# Minibinder design against a Caudoviricetes structural protein

The binder covered a surface made of one helical face, a short strand and the neighbouring loops of a structural protein from an unclassified member of the Caudoviricetes, the tailed phages. The starting design, a minibinder of 74 residues, met this surface with two helices.

Target sequence: MSSLPEVKDALYSHLLTLWADKTPVVLDNEANNSEPAEWIRAVIIPLDGAQTTLGRRGNRKYTRAGTIIVSVFTKRGEGSAQADKWAEEIRGMFEGNRVGPAWFLECEVRSIGEDGSYYQVNVDCTFNYEEMK

Starting binder sequence: NSDSSSEEKERRKRAFRNVKIKIKLYKNMLKRAKSKKNKEFYKNLIRSEADEFLKKYPSKKYAKKLKKLLKKLQ

Backbone model:
């Protein structure tokens, strides 16, 4: 049984461990004062509004949903190959896996295209976890 | 329970817990970073997390806690 902060800790730790030091990593996309050549961003978005009808009473177990969105940024003008490769690696970290208290369904890889000085690909991974309340 | 002060305190407490988790994770990345450039990158992210929290939730209590968390960044 876990809370959202504990789930975030587990998912971010999993990503950071497997990604190692391939690129700088920013969590939740707060201010970024440098412009690295390549980097990734991870944001966890709870879907509580979409899932309010599950796991709610009696034994105080709730099934919650959420999404982790990992954005891959590579240098603009160099094609999509590096971003696509990294996106597939990130999908493999989550899709169909159990990560700590969360279990993942399918991940979706979406090419966003140019974002300022970068080419961007997103990996959207939906997960469930159980919370006791 | 319609006390907006109580709701704000609870929201602030939850936000602080999230900031502590991110700072912990960035400190781990700082330890693993091999270059001075990457170490400074993560130090700046940690400082930014603390500053953004205190801009949104001014508090002497949390300012002291964050100052302690950041003191070892050197």
């Amino acid at each position: 049984m876990s809370s959202l902060p504990e789930v975030k800790d587990a998912l971010y730790s999993h990503l950071l461990t497997l990604w190692a030091d391939k690129t700088p990593v920013v969590l939740d996309n707060e201010a970024n004062n440098s412009e690295p050549a390549e980097w990734i961003r991870a944001v966890i978005i709870p879907l509580d509004g979409a899932q309010t009808t599950l796991g709610r009473r009696g034994n105080r177990k709730y099934t919650r949903a959420g999404t982790i969105i990992v954005s891959v940024f590579t240098k603009r003008g160099e094609g999509s190959a590096q971003a696509d490769k990294w996106a597939e690696e990130i999908r493999g970290m989550f899709e169909g896996n159990r990560v700590g208290p969360a279990w993942f369904l399918e991940c979706e890889v979406r090419s966003i295209g140019e974002d300022g000085s970068y080419y961007q690909v997103n990996v959207d991974c939906t997960f469930n976890y159980e919370e006791m309340k | 329970n319609s006390d907006s002060s109580s709701e704000e305190k609870e929201r602030r407490k939850r936000a602080f817990r999230n900031v502590k988790i991110k700072i912990k994770l960035y400190k781990n990345m700082l330890k693993r970073a091999k270059s001075k450039k990457n170490k400074e990158f993560y130090k700046n992210l940690i400082r930014s997390e603390a500053d953004e929290f205190l801009k949104k939730y001014p508090s002497k209590k949390y300012a002291k806690k964050l100052k302690k968390l950041l003191k070892k960044l050197q």

Every structure and outcome here reflects a computational prediction, and none came from an experiment. At each step, a script made substitutions in the incumbent, the best design so far, and the variant was compared with it. Substitutions always refer to the binder.

Step 1. Weaker binding to the target was computed for Y42R with S48N, and the starting design remained the incumbent. Y42, on the binder's second helix, had made a hydrogen bond to the backbone of target V25, while S48 had no lasting contact. The variant could not be placed reliably. Losing the tyrosine's bond was a plausible cause, although the two substitutions were not separated.

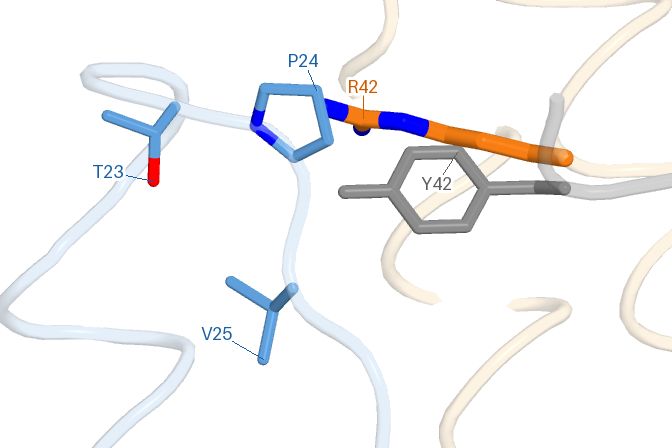
Y42R near target T23, P24 and V25, with the variant overlaid on the earlier pose, the old side chain gray, the new one orange and target residues blue. These views use one predicted model apiece and draw its polar contacts as dashes; the discussion ignores those that don't recur across predictions.

Step 2. In the K22H and E49Y variant, predicted recognition of the target was poorer, so neither was kept. K22, on the binder's first helix, had lain against target L27 and D28 and formed a salt bridge with D28. E49, on the second, had touched target E30. No dependable binding mode emerged, leaving it unclear whether either new ring fitted beside these residues.

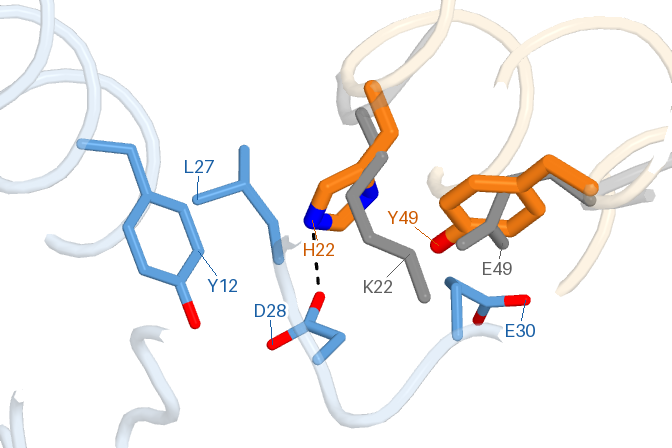
K22H and E49Y with target Y12, L27, D28 and E30.

Step 3. With K34R and F41A, the modelled affinity of the binder fell, and the pair was dropped. Binder K34, in a loop, had only grazed target D21, but F41 on the second helix had rested on target P24, V26 and S34. The variant's position was uncertain. Shrinking a phenyl ring to a methyl group probably left that patch uncovered, though K34R may also have mattered.

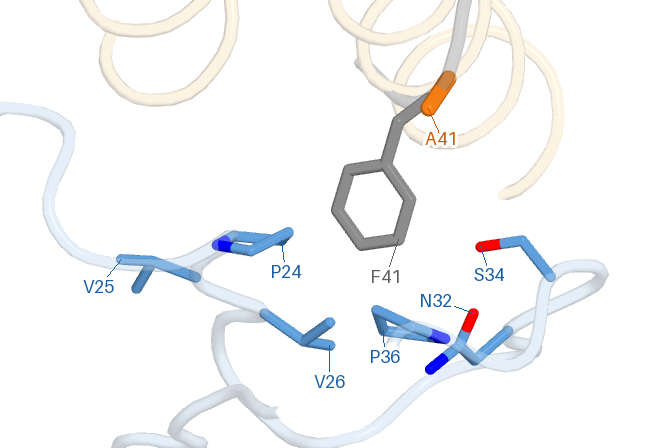
F41A overlaid on the earlier pose, near target P24, V26 and S34.

Step 4. For predicted binding, R17I was highly beneficial, and this variant became the incumbent. Both side chains, on the binder's first helix, sat against target P5. Proline offers a nonpolar ring and no charged partner, so a compact hydrocarbon probably suited it better than a long, charged arginine. Binder F41 also gained contacts with target N32 and P36, suggesting that the benefit reached the second helix.

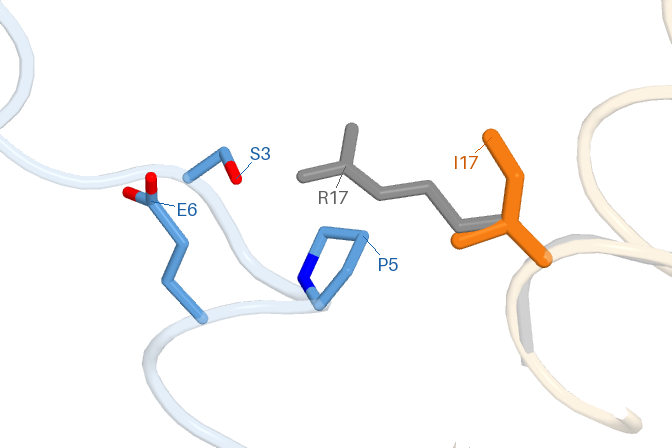
R17I with target S3, P5 and E6.

Step 5. Given I17F and N18H, the variant was expected to fall far short of the incumbent, and it was discarded. Binder F17 still met target P5, and H18 settled against target K8, which N18 had only brushed. The contacts did not explain the loss. Either ring may have been awkward at this part of the first helix.

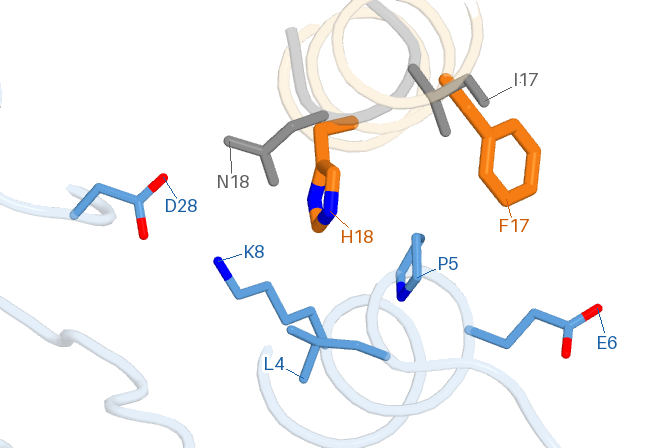
I17F and N18H with target P5, K8 and D28.

Step 6. The computed result for Y42L with L45M was much weaker binding, and the incumbent stood. On the binder's second helix, Y42 had bonded to the backbone of target V25, and L45 had leaned on target V26. The variant had no well-defined placement. Leucine lacks the hydroxyl needed for that bond, which supported a role for Y42, but the methionine's share was unknown.

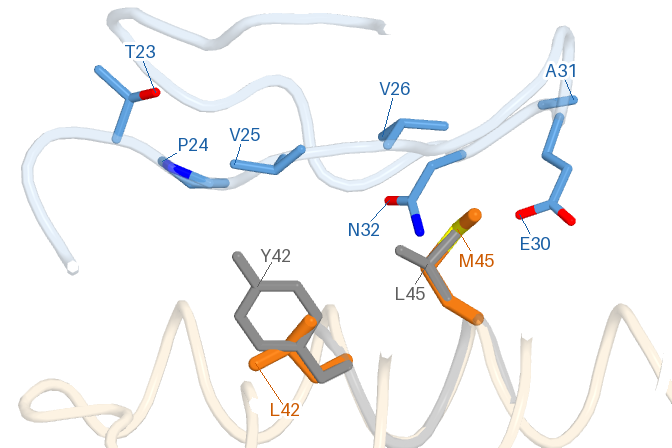
Y42L and L45M overlaid on the earlier pose, near target P24, V25 and V26.

Step 7. In the N38R variant, modelled recognition of the target was far poorer, and the substitution was rejected. N38, on the binder's second helix, had made only glancing contact with target P24, yet arginine there left the complex without a reliable arrangement. So faint a contact explained little. There may have been too little room for a long, charged side chain beside this target loop.

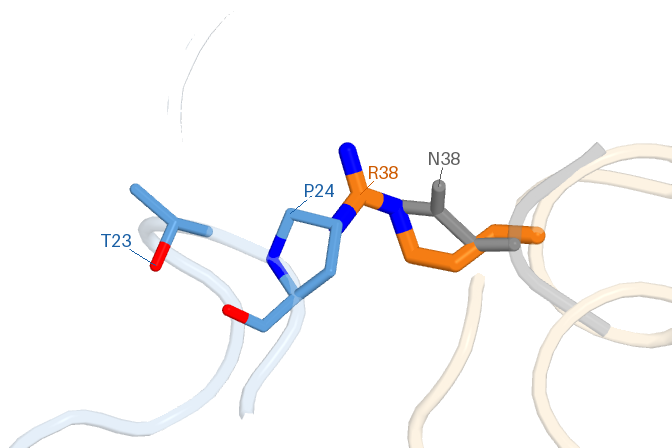
N38R overlaid on the earlier pose, near target T23 and P24.

Step 8. With M29L, predicted affinity fell sharply, so methionine stayed. Both residues, on the binder's first helix, lay against target L16, and the contacts alone did not account for the difference. Methionine is unbranched and flexible, and may have followed this surface more closely than the forked leucine could. Similar hydrophobicity did not make the two interchangeable.

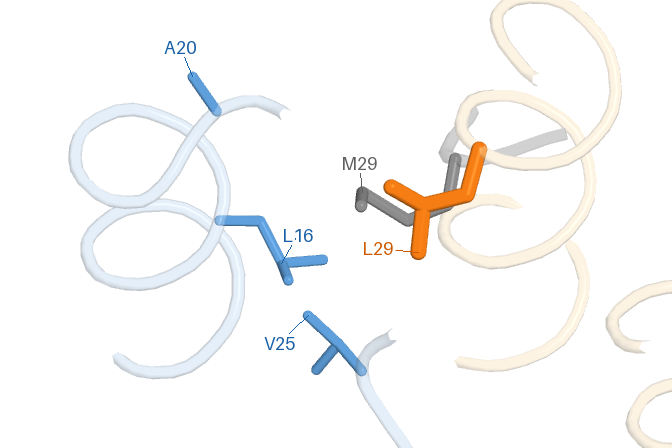
M29L with target L16, A20 and V25.

Step 9. L25Y with R32E was predicted to be very detrimental to binding and was not retained. On the binder's first helix, L25 had nestled among target Y12, S13, L16 and L27, while R32 had bonded to the backbone of target L16 and touched A20. No convincing complex was obtained. Tyrosine may have crowded the leucine's site, and glutamate cannot donate a hydrogen bond as arginine does.

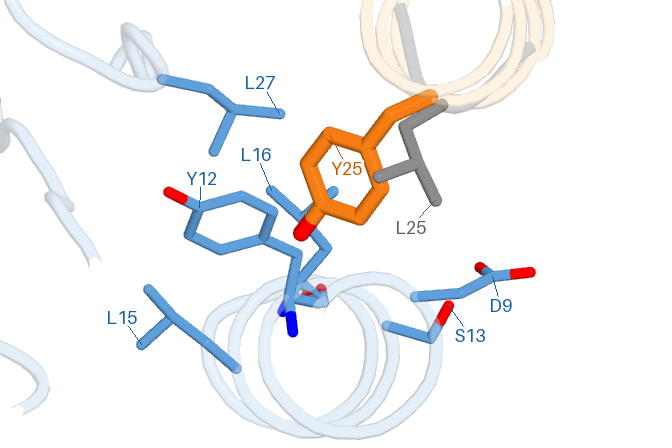
L25Y overlaid on the earlier pose, among target Y12, S13, L16 and L27.

Step 10. The variant carrying I21A and Y26D was expected to bind far less well than the incumbent and was set aside. On the binder's first helix, I21 had covered target P5 and D9, and Y26 had both rested on target L27 and bonded to its backbone. The variant's placement was unresolved. Both substitutions removed nonpolar surface, and aspartate may also have brought an unwelcome charge close to the leucine.

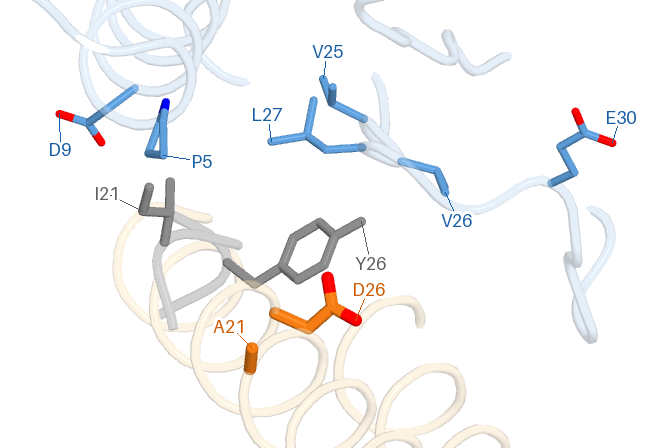
I21A and Y26D with target P5, D9 and L27.

Step 11. Much weaker binding was computed for R32F with L45F, leaving the incumbent unchanged. Binder R32 had contacted the backbone of target L16 and touched A20, and binder L45 had lain on target V26. The variant could not be positioned with confidence. Phenylalanine cannot replace the arginine's hydrogen bond and may have been too bulky at position 45, but neither effect was isolated.

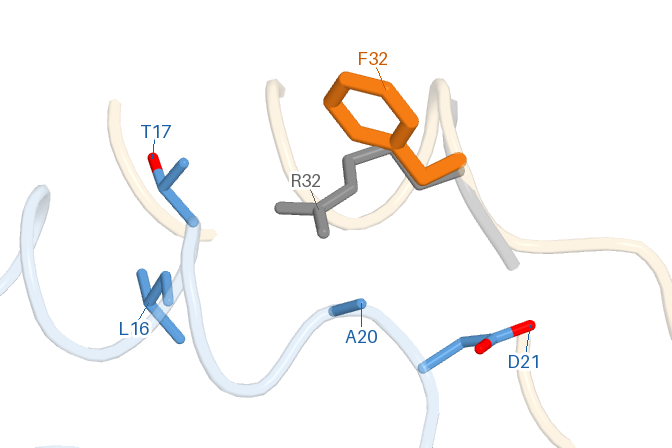
R32F overlaid on the earlier pose, near target L16, T17, A20 and D21.

Step 12. In the L25S and Y26V variant, predicted recognition was much poorer, and both were abandoned. These neighbours on the binder's first helix had together covered target Y12, S13, L16 and L27, with Y26 also bonding to the L27 backbone. No trustworthy arrangement was found. Serine offers little to a hydrophobic patch and valine has no side-chain hydrogen bond, and both are less favourable in helices than leucine.

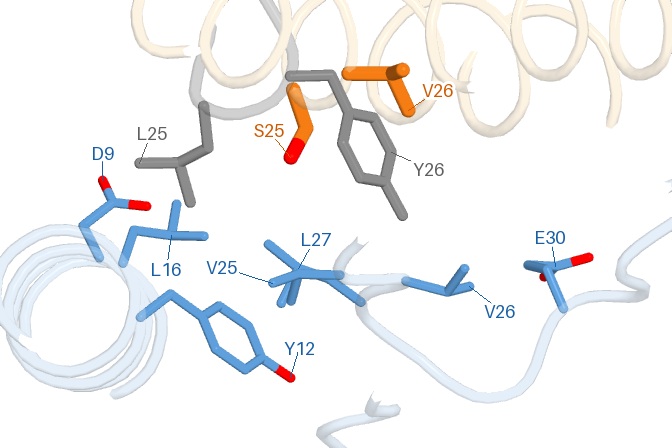
L25S and Y26V with target Y12, L16 and L27.

Step 13. With R32H and L45I, modelled affinity dropped steeply, and the incumbent held. Binder H32 lost the arginine's contacts with target L16 and A20 and only skimmed D21. Binder I45 scarcely reached target V25 and V26, whereas leucine had sat against V26. Binder K22 also lost contact with target L27. Shorter reach at 32 and altered branching at 45 may both have loosened the fit.

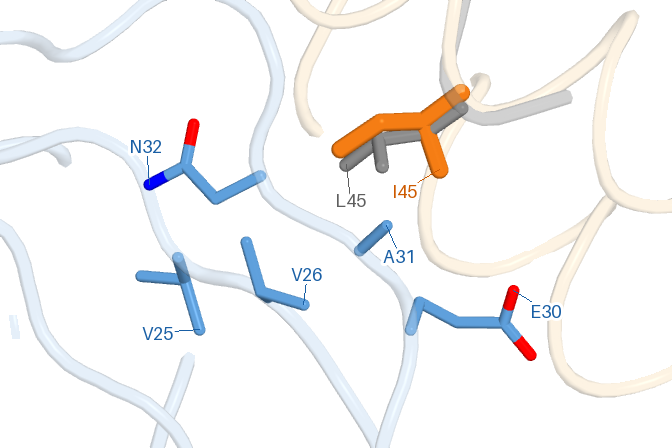
L45I with target V25, V26 and E30.

Step 14. For computed binding, K24R with Q74N was beneficial, and both joined R17I in the new incumbent. On the binder's first helix, R24 kept the salt bridge that lysine had made with target D9. Neither residue at the binder's C-terminal position 74 had a persistent target contact. Arginine's guanidinium group can engage a carboxylate through two hydrogen bonds, making it the likelier contributor, though it was not tested alone.

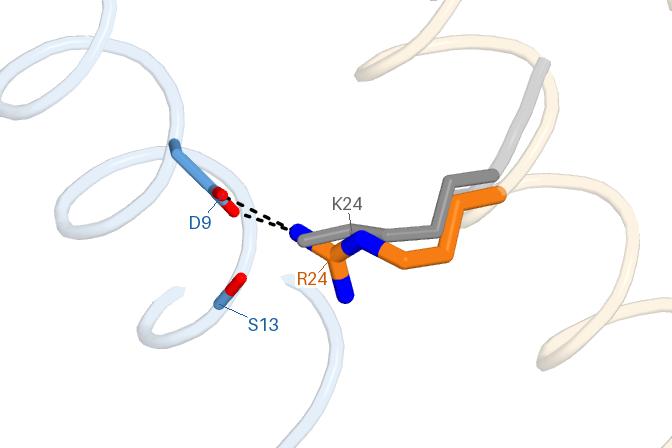
K24R with target D9 and S13.

Step 15. Given I21M and E49K, the variant was expected to trail the incumbent by a wide margin, and it was not kept. Binder M21 left target P5, retained D9 and reached K8 and Y12. Binder K49 turned a like-charge approach to target E30 into a salt bridge. These contacts looked favourable and did not explain the result, a reminder that an added charge pair need not improve a design.

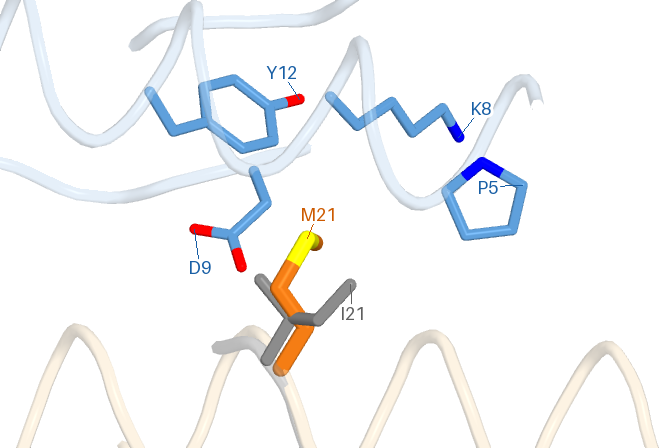
I21M with target P5, K8, D9 and Y12.

Step 16. Tighter binding was computed for I21L with K22I, and both were carried into the new incumbent. Binder L21 lay against target K8 and D9, where isoleucine had met P5 and D9. Binder I22 gave up salt bridges to target D28 and E30, but still touched L27 and D28 and added Y12. Binder N18 gained hydrogen bonds to target K8 and D28. Better nonpolar packing and these bonds may have outweighed the lost charge pairs, though neither substitution could be credited alone.

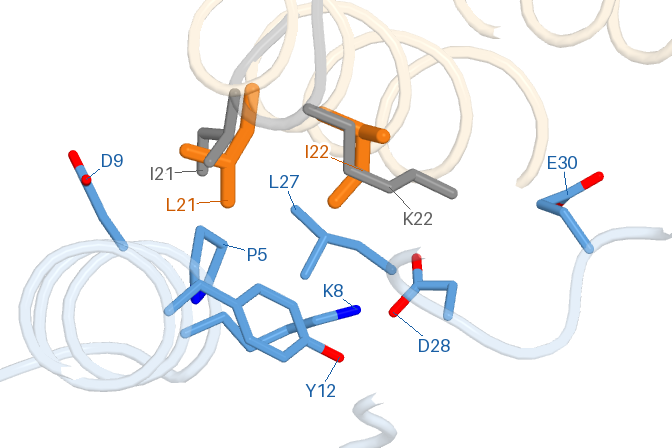
I21L and K22I with target K8, D9, Y12, L27 and D28.

Step 17. When N38R was made in this incumbent, predicted recognition was far poorer, and asparagine was retained. Binder N38 had by now formed a hydrogen bond to target D21. R38 found no stable partner, and the binder adopted a different pose. Although arginine can pair with aspartate, the result suggested, as in step 7, that its length did not suit this position.

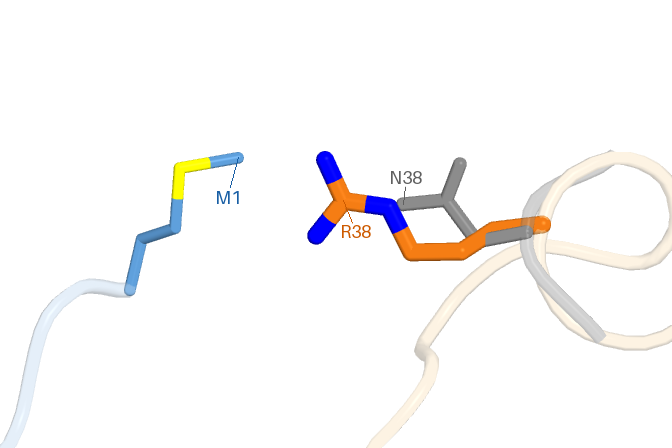
N38R near target M1, with the old binder overlaid on the new pose.

Step 18. With S6G and N38R, modelled affinity fell greatly, and the incumbent was kept. S6, early in the binder's first helix, had no regular target contact, while N38 had bonded to target D21. The variant's binding mode was indeterminate. Glycine can destabilize a helix, but N38R alone had already produced a large predicted loss.

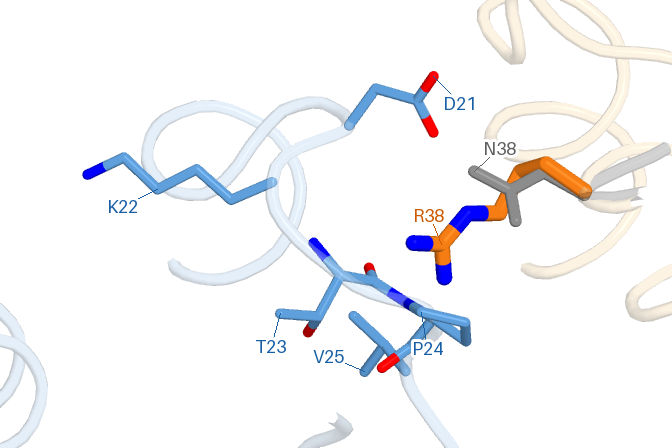
N38R overlaid on the earlier pose, near target D21, T23 and P24.

The best design overall came from step 16 and carried R17I, I21L, K22I, K24R and Q74N. Its interface was modelled with confidence, and it was predicted to bind far better than the starting design.

Final binder sequence: NSDSSSEEKERRKRAFINVKLIIRLYKNMLKRAKSKKNKEFYKNLIRSEADEFLKKYPSKKYAKKLKKLLKKLN

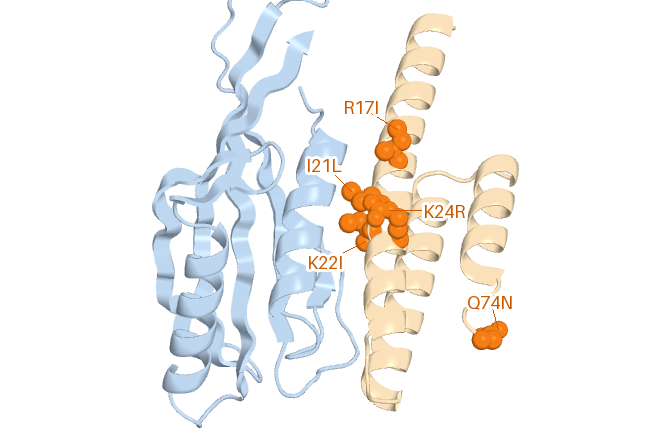
The final complex, with the target pale blue, the binder pale orange and the side chains that differ from the start shown as orange spheres.

The predictions favoured a largely aliphatic face on the binder's first helix: I17 on target P5, L21 on K8 and D9, I22 and L25 against Y12 and L27, and flexible M29 on L16. On the second helix, they favoured aromatic F41 over target P24, V26, N32 and S34. Single substitutions gave the clearest support for isoleucine at 17, methionine at 29 and asparagine at 38, while evidence elsewhere came from pairs.

Around this core, the predictions favoured well-placed polar groups. Binder R24 paired with target D9, N18 bonded to K8 and D28, and N38 and the backbone of K34 bonded to D21. Binder Y26, R32 and Y42 supplied hydrogen bonds to the target backbone at L27, L16 and V25, respectively.

The predictions argued against arginine at binder positions 17 and 38 and leucine at 29. Less directly, they discouraged shrinking 21, 25 or 41, enlarging 25, and replacing Y26, R32, Y42 or L45. They also gave little reason to pursue every possible salt bridge, since the final design had given up those from position 22 and still held E49 beside target E30.